The target is a Rieske domain-containing protein from Pseudomonadota, with the sequence: MSRYRIGNEADFPSNQVKACQAGGHNLAVYALRDGYYATQAACPHLKAPLAKGKVLDDRLIQCPWHRARFDIRTGEVMDWANFPPGIQMLNVVRKEKALQTYPIKVEDGVLYVEIAD

The starting design is an 88-residue helical minibinder: SEEERYLAEAKEMIRLLLEEFSELTAAIMKMKAKNPERILDDYIKFAVDTLFEFYPGLSEEFDRAMEKFEKELEKRKKEFLEAFRAAQ

Structure prediction before any mutation:
Amino acid sequence: MSRYRIGNEADFPSNQVKACQAGGHNLAVYALRDGYYATQAACPHLKAPLAKGKVLDDRLIQCPWHRARFDIRTGEVMDWANFPPGIQMLNVVRKEKALQTYPIKVEDGVLYVEIAD
Amino acid sequence: SEEERYLAEAKEMIRLLLEEFSELTAAIMKMKAKNPERILDDYIKFAVDTLFEFYPGLSEEFDRAMEKFEKELEKRKKEFLEAFRAAQ
């Protein structure tokens, strides 16, 4: 388990997602009401940048391309592809896939991510 | 530079959208969708609109890439619809 500095708390506004890089890993970092969280940066299917999506209900990240929704804390799929109309046909060739998540620790106002390398 | 990174990101997204278009046409053929042209028209509009939303005002190079992208999608749509109709 490696630990990487990703920035200061002030760099991560509440209720937002931000793209980060740590130790050669591309991440999406989220500031929620109860703390900070990290996931893989790319949506599992098309590699859409999750940091360009929307944080919903202090819980979900909505992918910007197909509006798939994942639980930020667990990575669980909550909604699968929903946009544009007809995109659901891709479910024939695609399987649902959860987001990889990574722990965030805050020490003296500095955020660190823990990644198994 | 930041502008070079944005352009590279936009071009990578174009590549990914072309790959997804190919997967969508394969799914349409496999399932014998009722309204294939509408599905593909909706996808092309979505793809173009999303790229302009995410990368507004990048450069002349991006604008040319977008023109090529949209023309390529329309070309692939036409070729696919001919094959689809022939297979019905």

The site lies mostly on target loops, which present L46, P49, W65, H66, F83 and P84. Beside them, a helical stretch carries the hydrophobic I87, M89 and L90, while K52 and R94 supply positive charge. The binder meets this surface with its first two helices. All structures and outcomes here are computed predictions of binding, not measurements. Each variant is built on, and compared with, the best design so far, called the template.

## Variant 1

E20V/E23L/L24Y alters helix 1. Binder E20 lies against target L46 and L90, hydrogen-bonds to H66 and, like binder E23, forms a salt bridge with R94. Binder L24 touches target L90. The variant ranks lower and has no reliably predicted pose. Losing both acids near R94 may be responsible, though the bulky tyrosine could contribute.

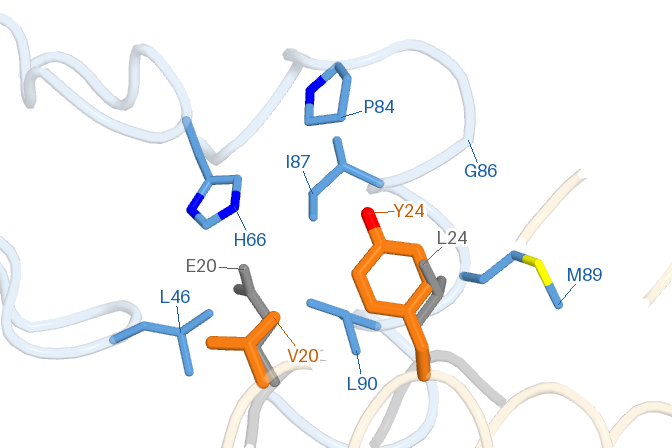
E20V/L24Y, with old side chains gray, new ones orange, and target residues including L46, H66 and L90 blue. Throughout, dashed lines are the polar contacts of just the one model drawn; the description keeps to bonds found in a majority of the models.

## Variant 2

In M13W/I39N, the helix 1 methionine being replaced rests on target P49 and W65, while the helix 2 isoleucine grazes P85, G86 and M89. This pair ranks below the template, and its placement is uncertain. Tryptophan may be too large here, or asparagine too polar.

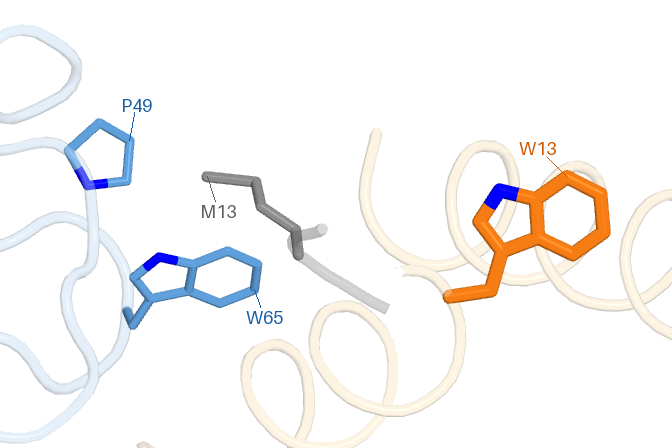
M13W beside target P49 and W65, overlaid on the template's pose.

## Variant 3

L16I/L24V/I39F exchanges hydrophobic side chains. Binder L16 skims target L46, binder L24 meets L90, and binder I39 brushes the P85 region. The ranking is essentially unchanged. The new isoleucine packs against target L46, valine keeps L90, and phenylalanine covers P85, G86, I87 and M89. More contact does not necessarily improve predicted binding.

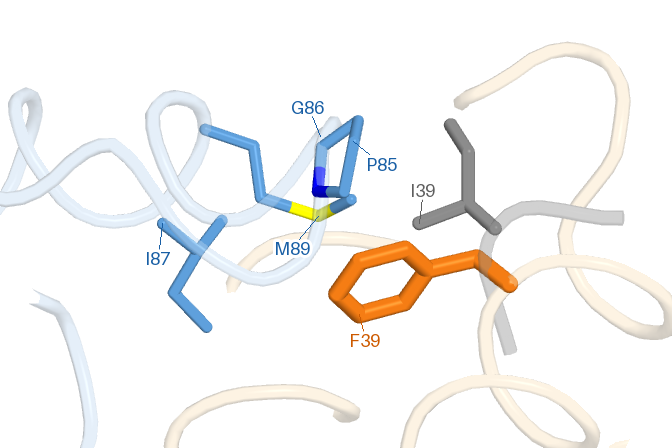
I39F with target P85, G86, I87 and M89.

## Variant 4

E23R reverses the charge of a residue salt-bridged to target R94. It ranks about level with the template. The new arginine sits near R94 despite their like charges, suggesting that this bridge contributes little.

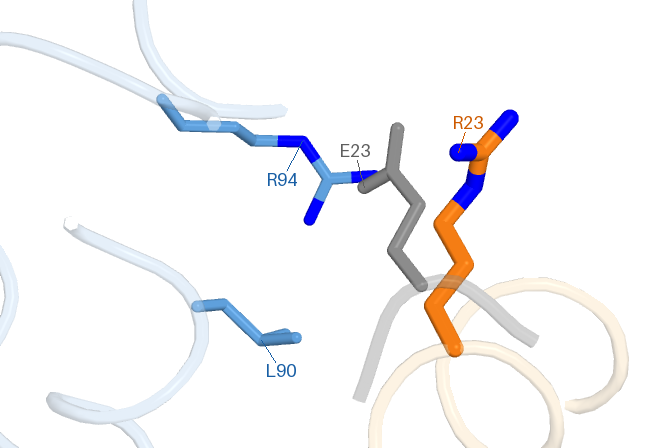
E23R near target L90 and R94.

## Variant 5

L17M/E20Q/F46M replaces a leucine on target W65, the glutamate bonded to H66 and R94, and a helix 2 phenylalanine against W65, H66, F83 and P84. The rank hardly moves. Both methionines keep their predecessors' partners, glutamine retains only target L46, and binder D42 gains target P84. The glutamate's polar bonds appear dispensable in this combination, perhaps because other changes compensate.

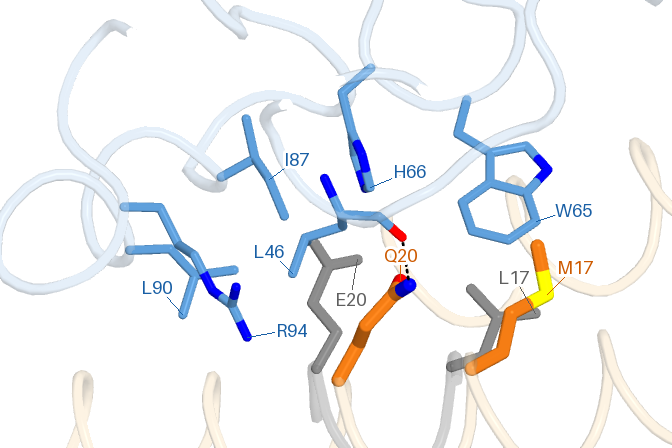
L17M/E20Q among target L46, W65, H66 and R94.

## Variant 6

E20T changes only the glutamate that reaches target H66 and R94. The result ranks lower, with no dependable binding geometry. Since glutamine is tolerated in variant 5, threonine's short, branched shape may matter as much as the missing charge.

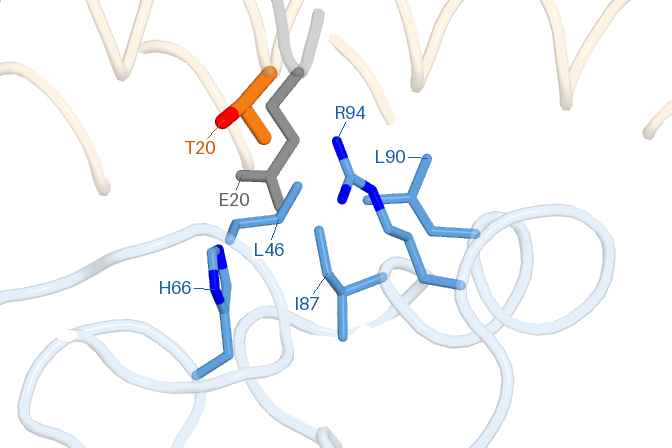
E20T with target L46, H66, L90 and R94.

## Variant 7

L17F puts an aromatic ring where leucine touches target W65. The two designs rank alike. Phenylalanine contacts target L46 instead, apparently trading one hydrophobic partner for another of similar value.

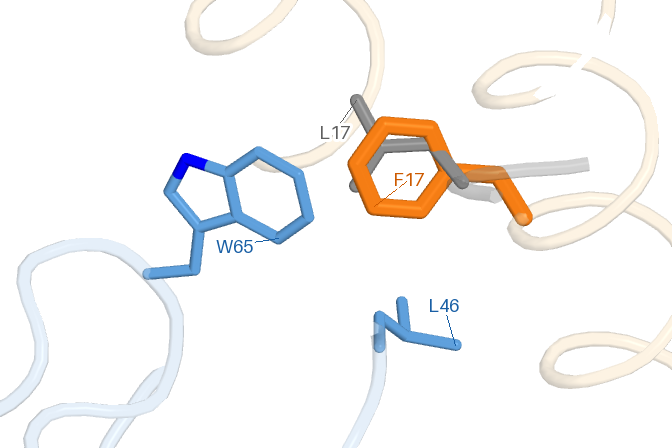
L17F beside target L46 and W65.

## Variant 8

E20Y/I39L/F54Y changes the glutamate at target H66 and R94, the isoleucine near P85, and a helix 2 phenylalanine lying on K52 and P64. It ranks lower and cannot be placed with confidence. A ring may fit poorly at binder position 20, but that substitution is not tested alone.

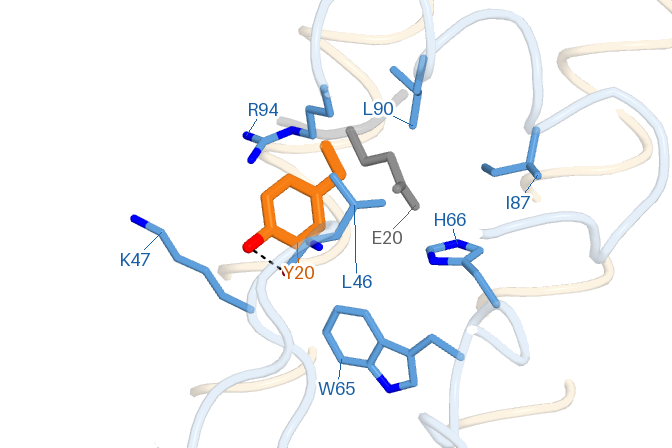
E20Y amid target L46, W65, H66 and R94.

## Variant 9

L17A trims the helix 1 leucine on target W65 to a methyl side chain. The variant ranks higher and becomes the template. Alanine still touches W65, and binder E20 gains a hydrogen bond to that residue. Binder M13 and L16 pick up target A48 and K47, while some packing on H66, M89 and L90 is lost. The smaller side chain probably lets helix 1 settle more favorably around the tryptophan.

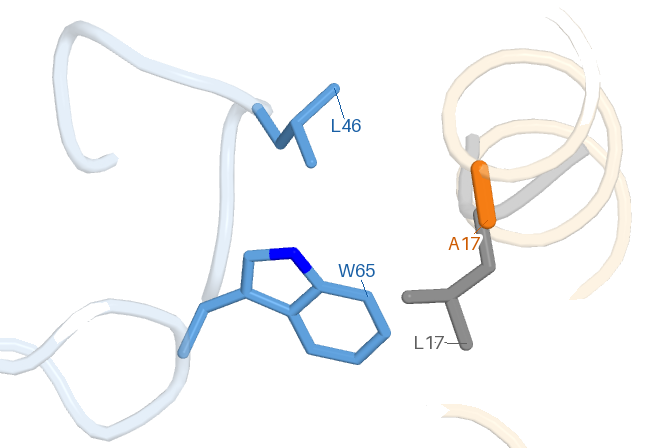
L17A beside target L46 and W65.

## Variant 10

M13R/Y43F/L51P replaces a methionine on target A48 and W65 and, in helix 2, a tyrosine on I87 and a leucine on W65. The ranking falls sharply. Arginine hydrogen-bonds to the backbone of target K47 and touches A48 and P49 but leaves W65; the other two keep their partners. These contacts hardly explain so large a drop. Proline, which lacks a backbone hydrogen-bond donor, may destabilize the helix.

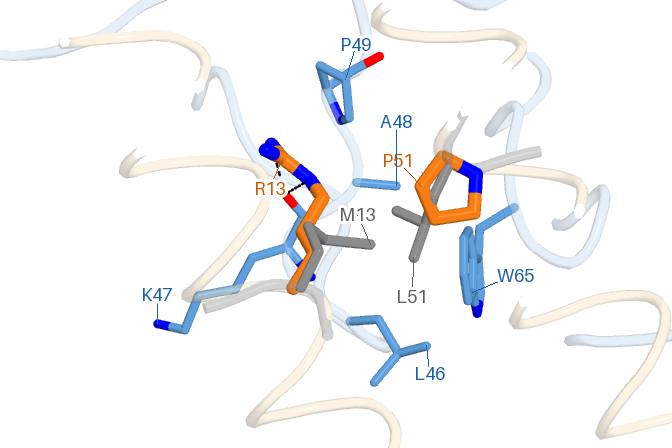
M13R/L51P with target K47, A48, P49 and W65.

## Variant 11

R5Y alters an early helix 1 residue that only grazes target Q21. No real difference in rank follows. Tyrosine merely brushes target Q21 and N26, so the position seems peripheral.

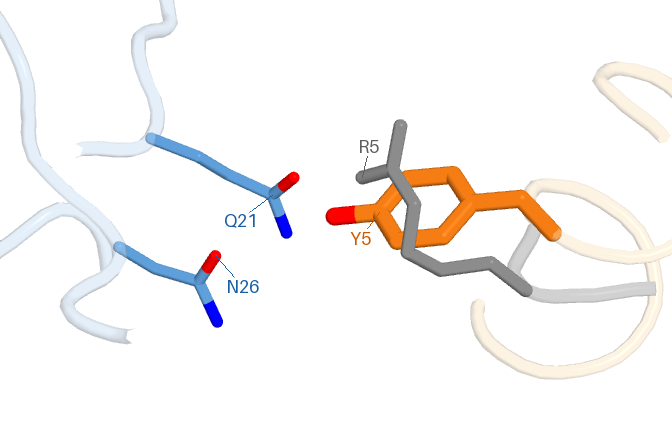
R5Y near target Q21 and N26.

## Variant 12

E23K/F54M replaces an acid paired with target R94 and a phenylalanine that, in this template, contacts P49, K52, P64 and W65, with a backbone hydrogen bond to K52. The pair ranks far lower, leaving no trustworthy pose. Charge repulsion or loss of the ring could contribute, although variant 4 tolerates a positive residue at binder position 23.

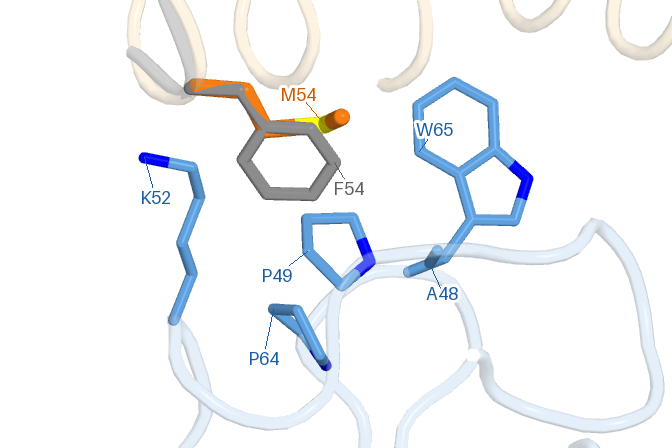
F54M with target P49, K52, P64 and W65, overlaid on the template's pose.

## Variant 13

E12D/E23R/Y43R changes a glutamate skirting target K47, another bridged to R94, and the tyrosine on I87. It ranks far below the template, and its pose is unresolved. Because E23R alone is neutral on the earlier template, suspicion falls on Y43R, which brings charge to a hydrophobic contact.

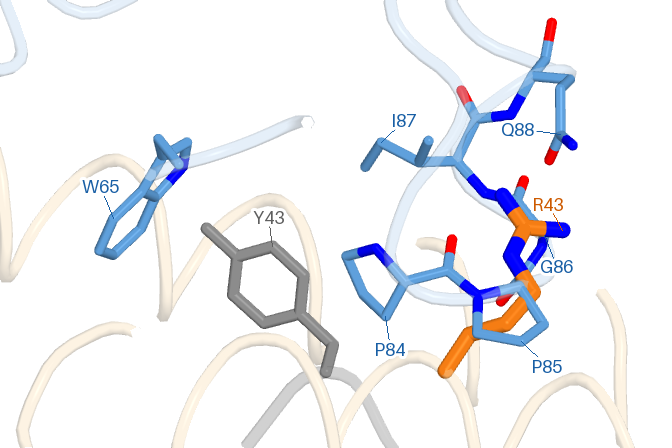
Y43R near target P84, P85 and I87, overlaid on the template's pose.

## Variant 14

E20K/I28S/F46L affects the glutamate bonded to target W65, H66 and R94, a helix 1 isoleucine on M89, and the phenylalanine on W65, F83 and P84. A much lower rank results, without a reliable pose. Lysine plausibly repels R94, while the smaller side chains may weaken hydrophobic packing.

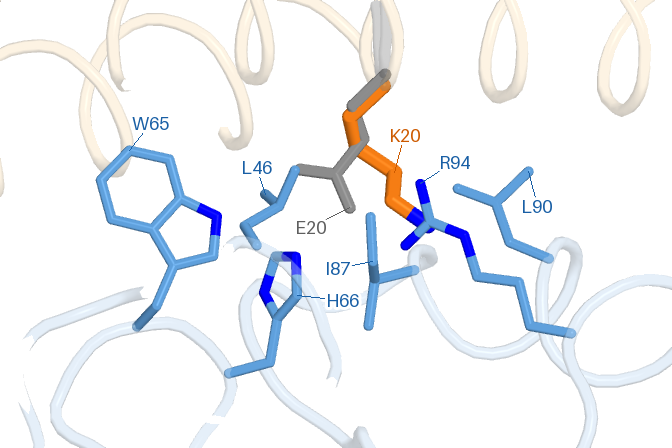
E20K near target W65, H66 and R94, overlaid on the template's pose.

## Variant 15

Y6E/A27M acts toward opposite ends of helix 1, where the tyrosine has no consistent target contact and the alanine scarcely reaches target M89 and L90. This variant ranks higher, and both substitutions carry forward. Glutamate forms a salt bridge with target K52, methionine lies against M89 and V93, and binder Y55 also meets K52. Charge pairing, added hydrophobic coverage or both could explain the gain.

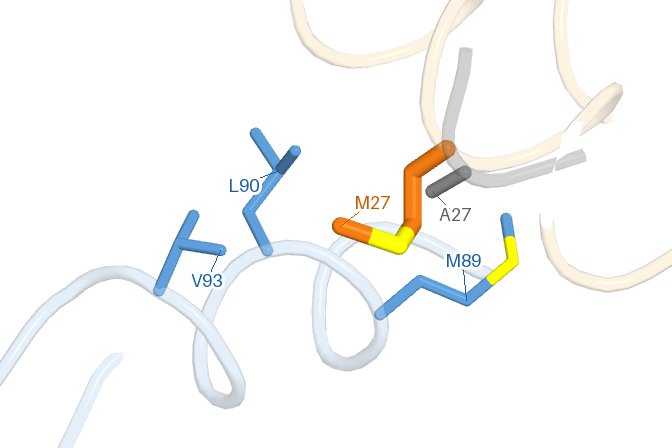
A27M with target M89, L90 and V93.

## Variant 16

A17L/E20K restores leucine where alanine touches target W65 and reverses the charge facing H66 and R94. The design ranks far lower and has no well-defined placement. It probably undoes the benefit of alanine while setting lysine against a positive target residue.

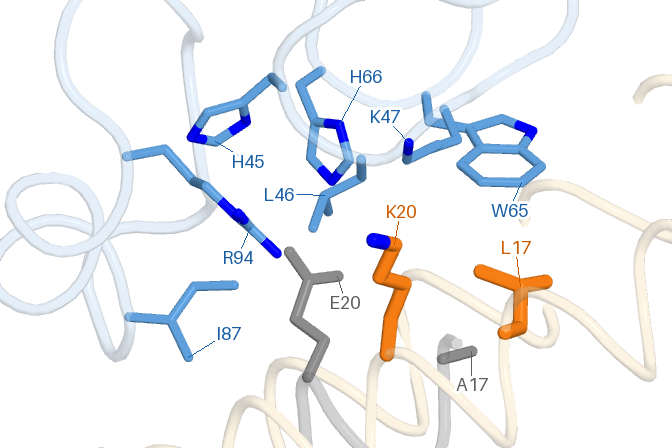
A17L/E20K among target L46, W65, H66 and R94.

## Variant 17

D42E/F54M/R64K changes a helix 2 aspartate grazing target P84 and P85, the phenylalanine on P49, K52, P64 and W65, and a helix 3 arginine without a steady target partner. It ranks higher and becomes the template. Methionine gives up W65 but keeps the other partners and the backbone hydrogen bond to K52. The glutamate and lysine add no contacts, while binder M13 regains target P49. The contacts leave the cause unclear, but F54M is evidently acceptable here, despite variant 12.

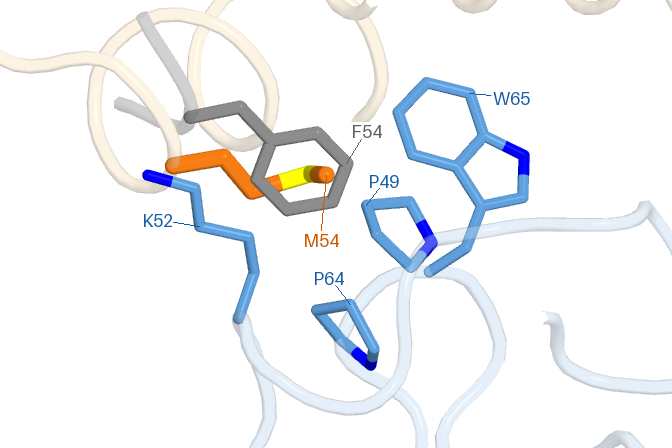
F54M with target P49, K52, P64 and W65.

## Variant 18

A17G/Y55T removes the methyl group on target W65 and shortens a loop residue resting on target K52. The variant ranks lower, so the template stands. Glycine hardly reaches W65, and threonine makes no lasting target contact. Either loss could matter, as could glycine's tendency to loosen helices.

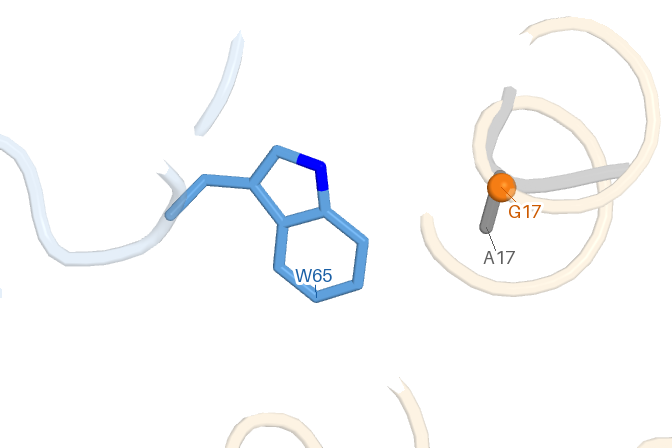
A17G beside target W65.

## The resulting design

The best design is variant 17, which carries Y6E/L17A/A27M/D42E/F54M/R64K and ranks far higher than the start, with a confidently predicted interface: SEEERELAEAKEMIRLALEEFSELTAMIMKMKAKNPERILDEYIKFAVDTLFEMYPGLSEEFDKAMEKFEKELEKRKKEFLEAFRAAQ

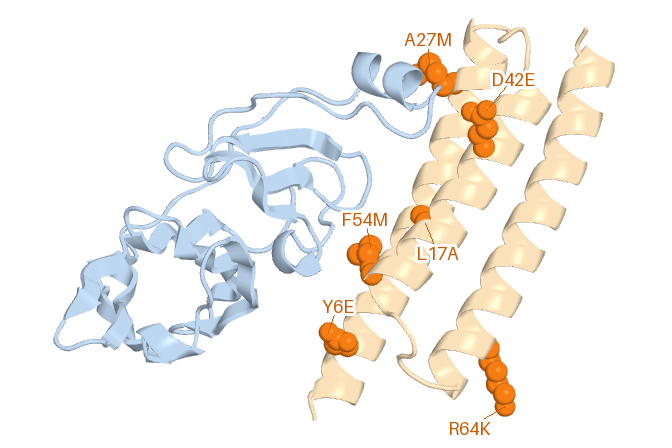
The final complex, with the target pale blue, the binder pale orange and the substituted side chains as orange spheres.

The predictions favor a binder that surrounds target W65 with largely nonpolar side chains: M13, A17, F46, A47, T50 and L51. Position 17 does best with alanine, which is small yet still makes contact. Position 20 favors a long polar side chain, with glutamate bonding to target W65, H66 and R94; the salt bridge from binder E23 seems less important.

On one flank, binder M27, I28 and M31 give target M89 hydrophobic cover, and binder Y43 lays a ring on target I87. On the other, target K52 is met by an acid at binder position 6 and by packing from M54 and Y55.

The predictions argue against threonine at position 20. Judging only from combined substitutions, they also discourage valine, tyrosine or lysine there, tryptophan or arginine at 13, arginine at 43, and glycine at 17 or proline at 51 within the contacting helices.